Researcher: A glutamate on a strand stands out in this mostly loop-built site on a DUF3237 domain-containing protein from Chloroflexota.

The target sequence is MPTIGLDCELILDGTGYFLKPGSYQMQQPRLRRATPRADGGLAYVDLGPGKRTWQLVILCFNELTRYDGTPTGLTGQQYRDTLRASYLASTGSTVLYSDPIGATAVTVHIDNYRETVLDLHTQQLALATGGPLALSYEVTIELLEG

The starting minibinder, of 73 residues, is SSEARREAEALLRRAIDAIRKGKPYAKRIAQIIAYVYKELPEIRANGITVPIDPDMSADEFFERVAKAVEENQ

Predicted starting complex, target first:
Amino acid sequence: MPTIGLDCELILDGTGYFLKPGSYQMQQPRLRRATPRADGGLAYVDLGPGKRTWQLVILCFNELTRYDGTPTGLTGQQYRDTLRASYLASTGSTVLYSDPIGATAVTVHIDNYRETVLDLHTQQLALATGGPLALSYEVTIELLEG
Amino acid sequence: SSEARREAEALLRRAIDAIRKGKPYAKRIAQIIAYVYKELPEIRANGITVPIDPDMSADEFFERVAKAVEENQ
């Protein structure tokens, strides 16, 4: 069971992930309706906060290290495959997300998924030794509060 | 690019500080530099210059940073 601040920096669909530093962004608009005033100006009715959106860059590296220095034991491929499976399986639905700041779980849609393969040197070693490929990824996702 | 260099050098500062404090998360910072910013030939922070070798493993890069920190204490 992942714990934010020990095993991961966020929890999405039951799996803990680590973030690229500086990549956490959350936006929440204020919803307002403009109405005409008798003096010819506009009055704005405050309809409250809108849905939150997040942009996150997830690290899918081999042997990521927990905060205590121990390895997670997961490969970059395992992280990436789990994250992509959550994206695909949540079609038309939501998943639970724990915000790294607030830690209280909320339901979100995974609205976007983009990955970059980073691991040229590990791939070259695997090919040279006949071992399994151990790819590493950066995965950018967008979340919408559901 | 200059943005990538600034990002990598900010990470190097954090890694140096973490190593000096004995904090194990310095290794994850080194992994990020080695995987994401390997196109830079070197980075500099806190008076320490560390070359980046794109063929070097992340563990080897971490050891290079740790050795440089030791030599500059």

How do they meet?

Modeller: Every structure and binding outcome here is predicted rather than measured. That glutamate, target E9, forms a salt bridge with R28 on the binder's second helix. Along that helix, Q31 hydrogen-bonds to the target's E63 backbone, while I32 and Y35 flank target F61. Binder L11 rests against target P21, and binder P24 against target D68 and G69. Each variant is compared with the reference, the best design so far.

Researcher: What does Y25W do? That tyrosine in binder helix 2 only grazes target Y67.

Modeller: It scores above the start and becomes the reference. W25 packs against Y67, and binder Q31 gains hydrogen bonds to target T65, including its backbone. The larger ring probably reaches a surface that tyrosine hardly covers.

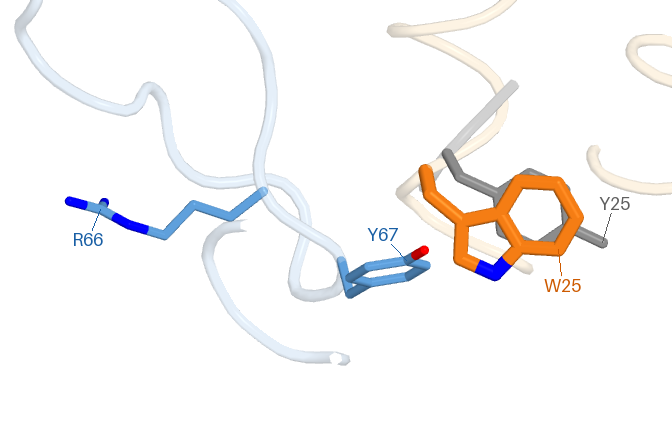
Y25W beside target R66 and Y67, with the old side chain gray, the new one orange and target residues blue. In every panel, a dashed line is a polar contact in that particular model; the text goes by what most predictions agree on, which may be fewer bonds.

Researcher: And V36A, trimming a helix 2 valine that lies against target F61 and E138?

Modeller: The calculation strongly disfavors it and finds no reliable binding arrangement. Losing two methyl groups may remove packing that this version of the binder needs.

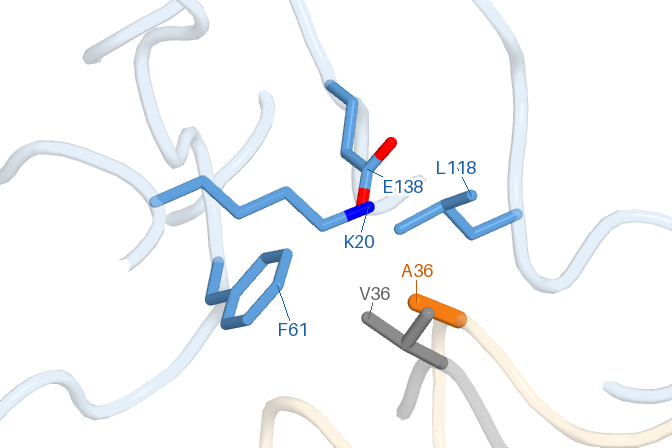
V36A with target K20, F61, L118 and E138.

Researcher: E42K reverses a charge in binder strand 1, where there is no lasting target contact. Does that matter?

Modeller: It scores far below the reference, with uncertain docking. The interface contacts do not explain why.

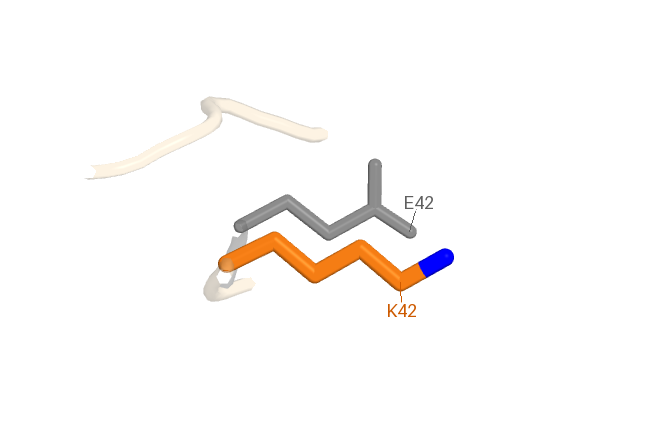
E42K, with no target residue near enough to draw.

Researcher: What about L11W/P24K? L11, in binder helix 1, meets target P21, and the loop residue P24 meets target D68.

Modeller: This is a much poorer predicted binder, with no dependable placement. Tryptophan might crowd the target proline, or lysine might loosen the binder loop, but the effects cannot be separated.

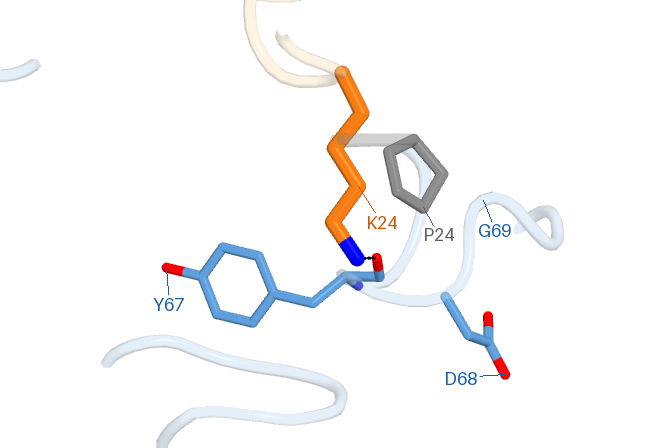
P24K with target Y67, D68 and G69.

Researcher: Q31S shortens the helix 2 glutamine that hydrogen-bonds to target T65 and to the backbone of both E63 and T65. How does it fare?

Modeller: It is predicted to weaken binding greatly, and no convincing complex emerges. Serine can form hydrogen bonds, but is probably too short to bridge those partners.

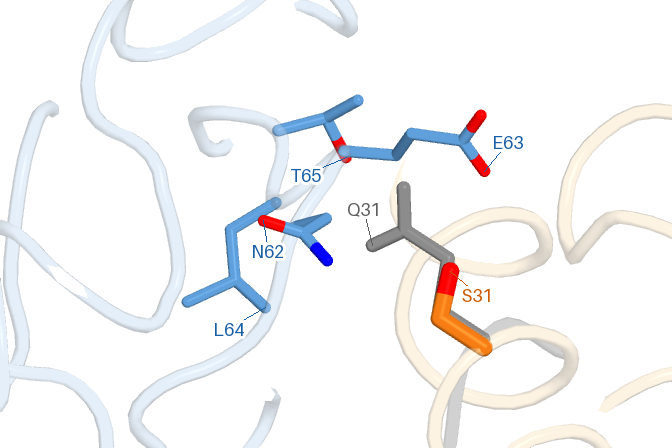
Q31S with target N62, E63, L64 and T65.

Researcher: And Q31A, putting a methyl group in place of that same hydrogen-bonding side chain?

Modeller: It too scores far below the reference, without a trustworthy fit. Together, the two variants suggest that this target loop needs glutamine's reach and its amide, which both donates and accepts hydrogen bonds.

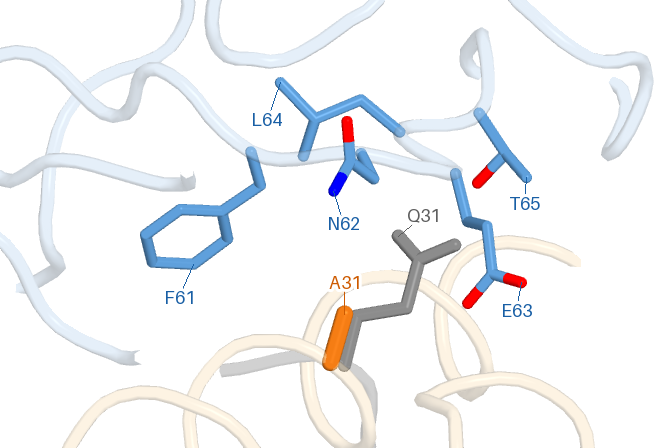
Q31A with target residues F61 through T65.

Researcher: A15L/P51E alters binder helix 1 and strand 2, at positions without consistent target contacts. What happens?

Modeller: The pair is favored by the calculation and carried forward. Neither new residue engages the target steadily, so contacts offer no explanation. An effect on the binder's own fold is possible, though neither mutation can be credited alone.

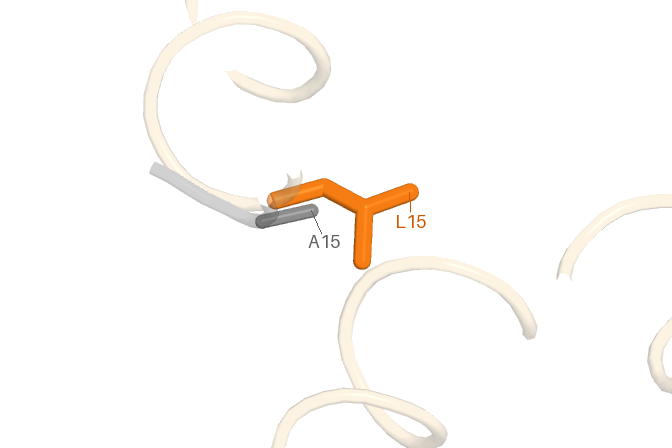
A15L, with no target residue within drawing range.

Researcher: How about N46K, in a binder loop with no regular hold on the target at that position?

Modeller: By the score it is far inferior, and its placement is unresolved. No lost contact accounts for that, although asparagine may suit the loop's backbone shape better.

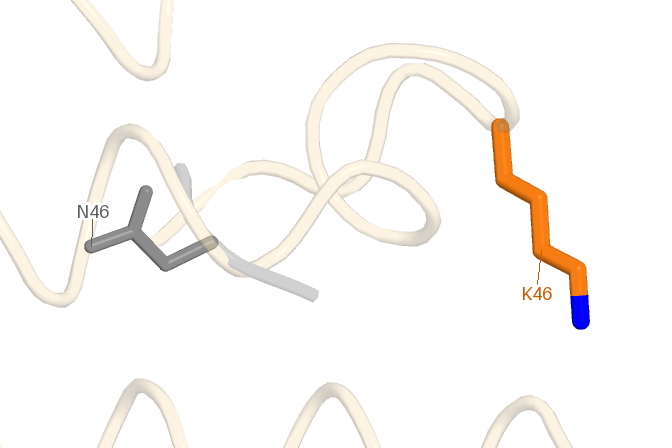
N46K laid onto the earlier design's pose, with no target residue close enough to show.

Researcher: A34Y adds a ring to helix 2, where alanine has no stable target partner. What is the result?

Modeller: It is predicted to strengthen binding and joins the reference. Y34 finds no stable partner either, so the benefit may be indirect.

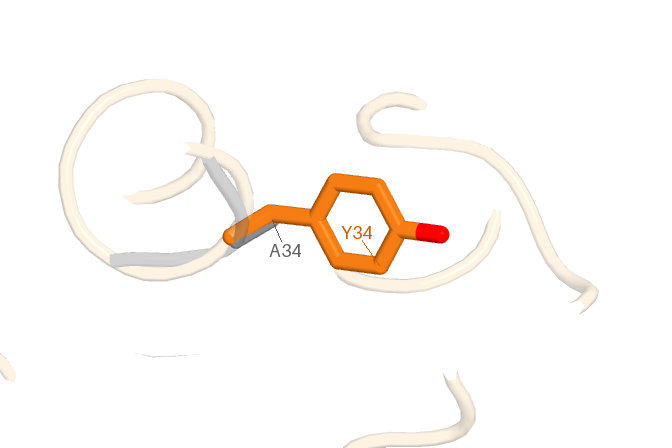
A34Y, with no target residue near enough to appear.

Researcher: What of R28N in helix 2? Besides pairing with target E9, the arginine lies against target F18 and L64 and hydrogen-bonds to the T65 backbone.

Modeller: The variant falls far below the reference and cannot be placed with confidence. Arginine offers a positive tip for the acid and a long stem for the hydrophobic residues. Short, neutral asparagine probably serves neither purpose.

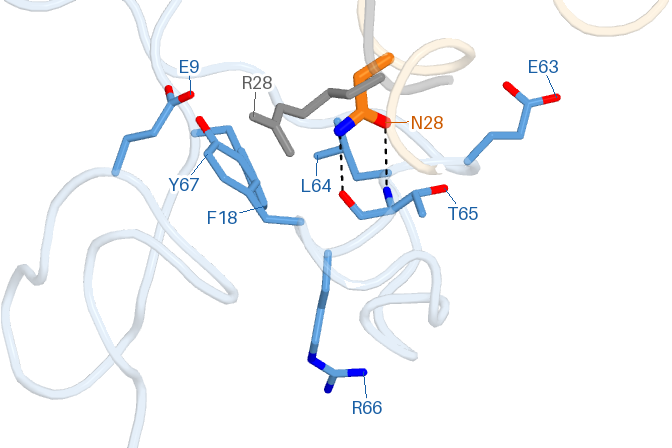
R28N with target residues including E9, F18, L64 and T65.

Researcher: W25Y/V36A changes two helix 2 residues, with W25 now against target Y67 and V36 against target E138. How does that compare?

Modeller: It is a poorer predicted binder, so the reference stands. Y25 only brushes target R66 and Y67, and A36 only skims target F61, L118 and E138. Packing thins at both positions, and this variant alone cannot say which matters.

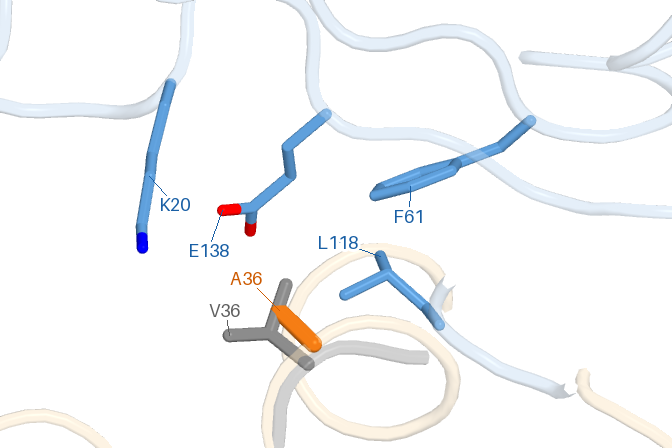
The V36A mutation of W25Y/V36A, with target K20, F61, L118 and E138.

Researcher: And V36A alone on this reference, shortening the valine that meets target E138?

Modeller: This time it is superior by the score, and is kept. A36 makes the same faint contacts, which points to W25Y as the cost in the pair. Since V36A is heavily disfavored before A15L/P51E and A34Y are present, its effect appears to depend on the surrounding sequence. The contacts do not explain the gain.

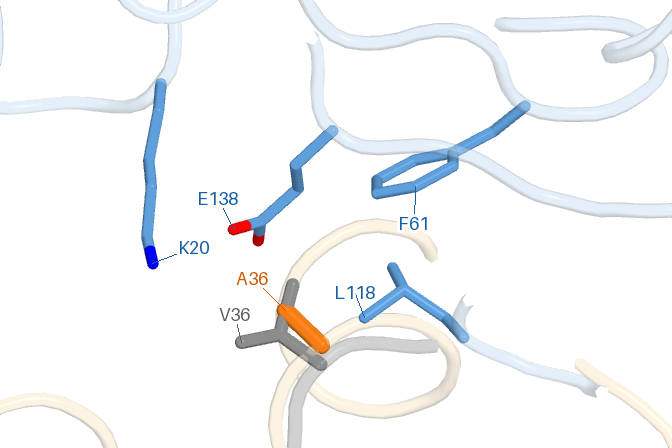
V36A alone, beside target K20, F61, L118 and E138.

Researcher: D55N neutralizes a binder loop residue that has no persistent target contact. What follows?

Modeller: Predicted binding weakens sharply, leaving no clear docking. The charge may support the binder's structure, but the interface gives no reason.

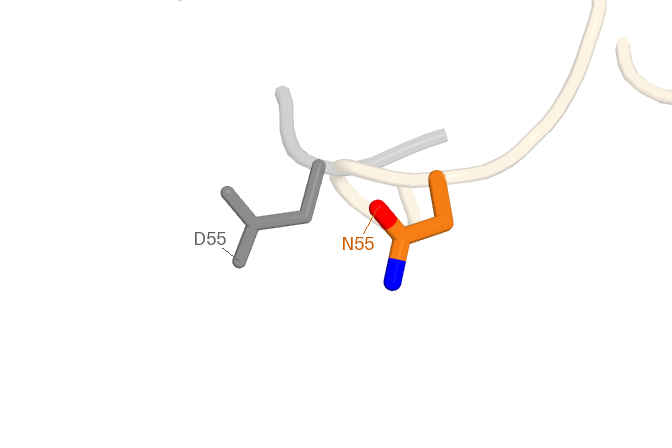
D55N overlaid on the earlier design's pose, with no target residue in drawing range.

Researcher: I43V removes one carbon from a strand 1 residue, also without a steady target partner. How does it score?

Modeller: Far below the reference, with the complex left uncertain. Target contacts cannot account for this either; altered packing inside the binder is one possibility.

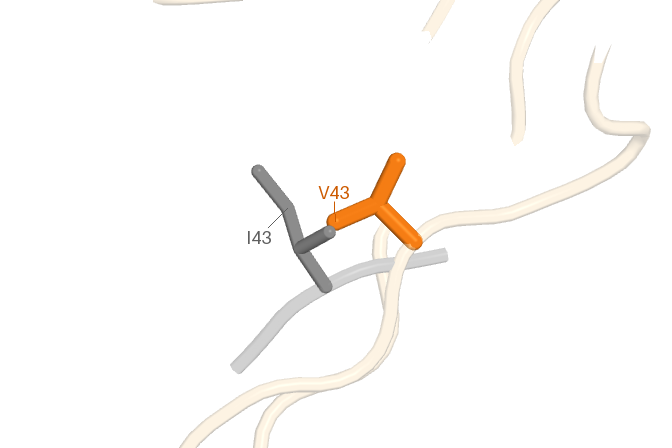
I43V on the earlier design's pose, with no target residue close enough to draw.

Researcher: What does P24Y do to the binder loop where proline rests on target D68?

Modeller: The calculation heavily disfavors it and yields no reliable fit. Proline restricts the backbone, and may thereby position neighboring W25 and the start of helix 2 in a way tyrosine cannot.

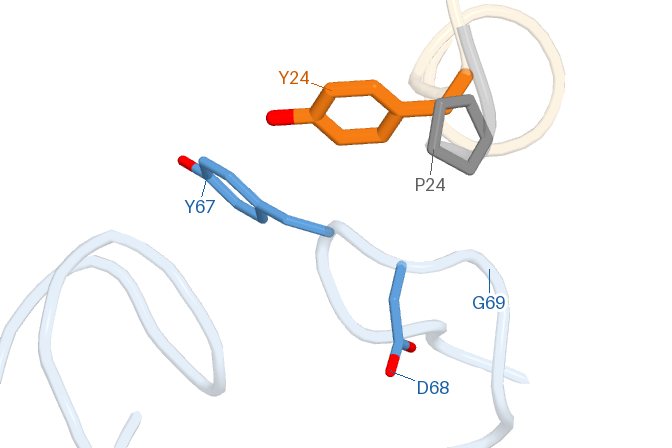
P24Y with target Y67, D68 and G69.

Researcher: And K27I/R28M in helix 2? K27 leans on target T65. R28 pairs with target E9, bonds to the T65 backbone and now lies against F18, L64, T65 and Y67.

Modeller: That is a far poorer predicted binder, with no credible placement. Methionine keeps a long stem but cannot form the salt bridge. A need for arginine's charged tip would fit R28N too, though K27I may contribute here.

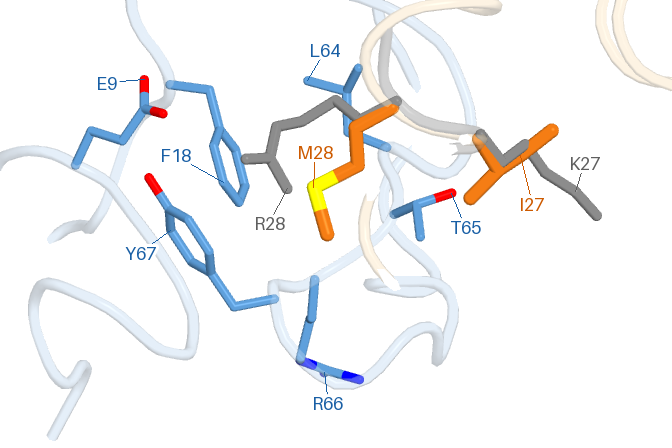
K27I/R28M laid onto the earlier design's pose, with target E9, F18 and L64 through Y67.

Researcher: What about P24E, putting an acid where the loop proline touches target D68?

Modeller: It is greatly inferior by the score, and its docking is doubtful. Repulsion from D68 is plausible, but tyrosine is also disfavored, as is lysine alongside L11W. Losing proline's shape is the likelier common cause.

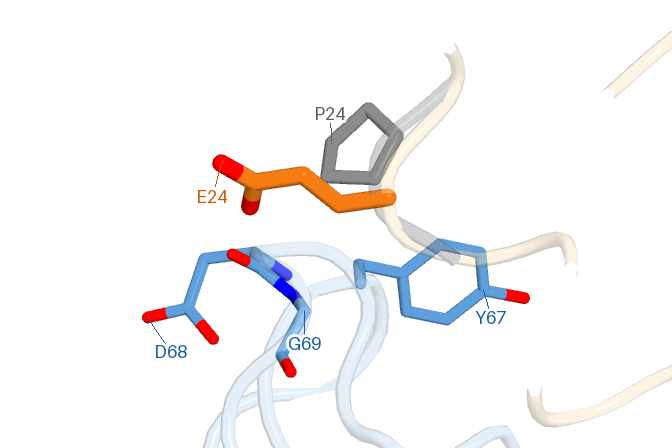
P24E on the earlier design's pose, with target Y67, D68 and G69.

Researcher: How does W25T fare, replacing the helix 2 ring that lies against target Y67?

Modeller: It is predicted to weaken binding substantially. T25 still packs against Y67, so contact alone seems insufficient. With tyrosine also scoring below tryptophan, the breadth of the ring probably matters.

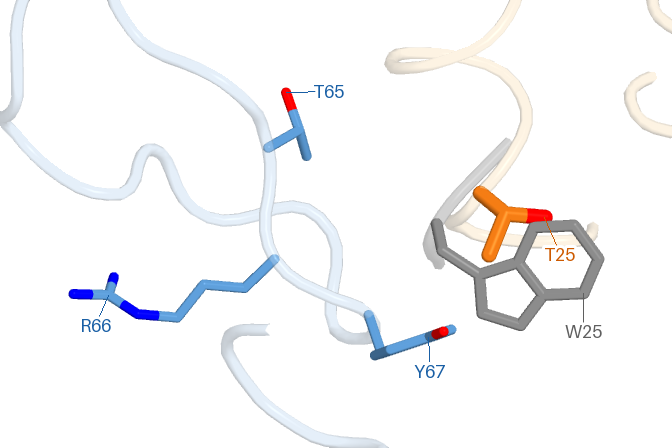
W25T with target T65, R66 and Y67.

Researcher: Which design comes out best overall?

Modeller: The one carrying A15L/Y25W/A34Y/V36A/P51E, which scores far above the start and has a confidently predicted interface.

Its sequence is SSEARREAEALLRRLIDAIRKGKPWAKRIAQIIYYAYKELPEIRANGITVEIDPDMSADEFFERVAKAVEENQ

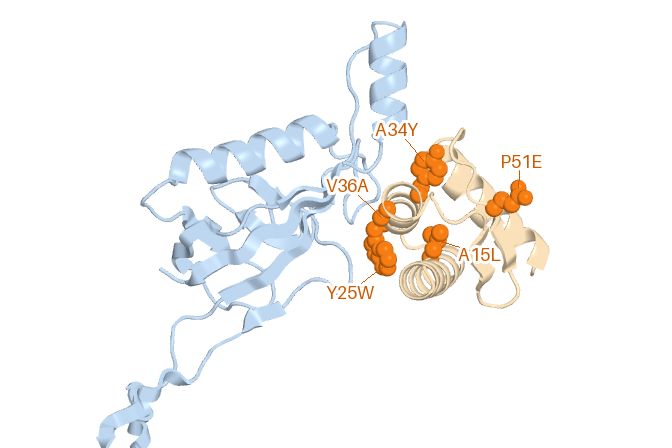
The whole final complex, with the target pale blue, the binder pale orange and side chains that differ from the start as orange spheres.

Researcher: So what does this target want from a binder?

Modeller: The predictions favor an interface carried by binder helix 2: a broad tryptophan at 25 against target Y67, an arginine at 28 reaching target E9, and a glutamine at 31 bonding to target E63 and T65. Just before the helix, they favor proline at 24.

In the final model, binder L11 and I32 cover target P21, with I32 also on target L59. Binder Y35 meets target F61 and S136, binder K27 meets target T65, and binder K38 forms a salt bridge with target D119. None of these is tested by a single mutation.

The calculation also favors L15 with E51, and Y34, although these binder residues lack steady target contacts, and it favors A36 only in the design that already has them. It argues against shrinking W25, R28 or Q31, replacing P24, or assuming that binder E42, I43, N46 and D55 are free to change because they have no hold on the target.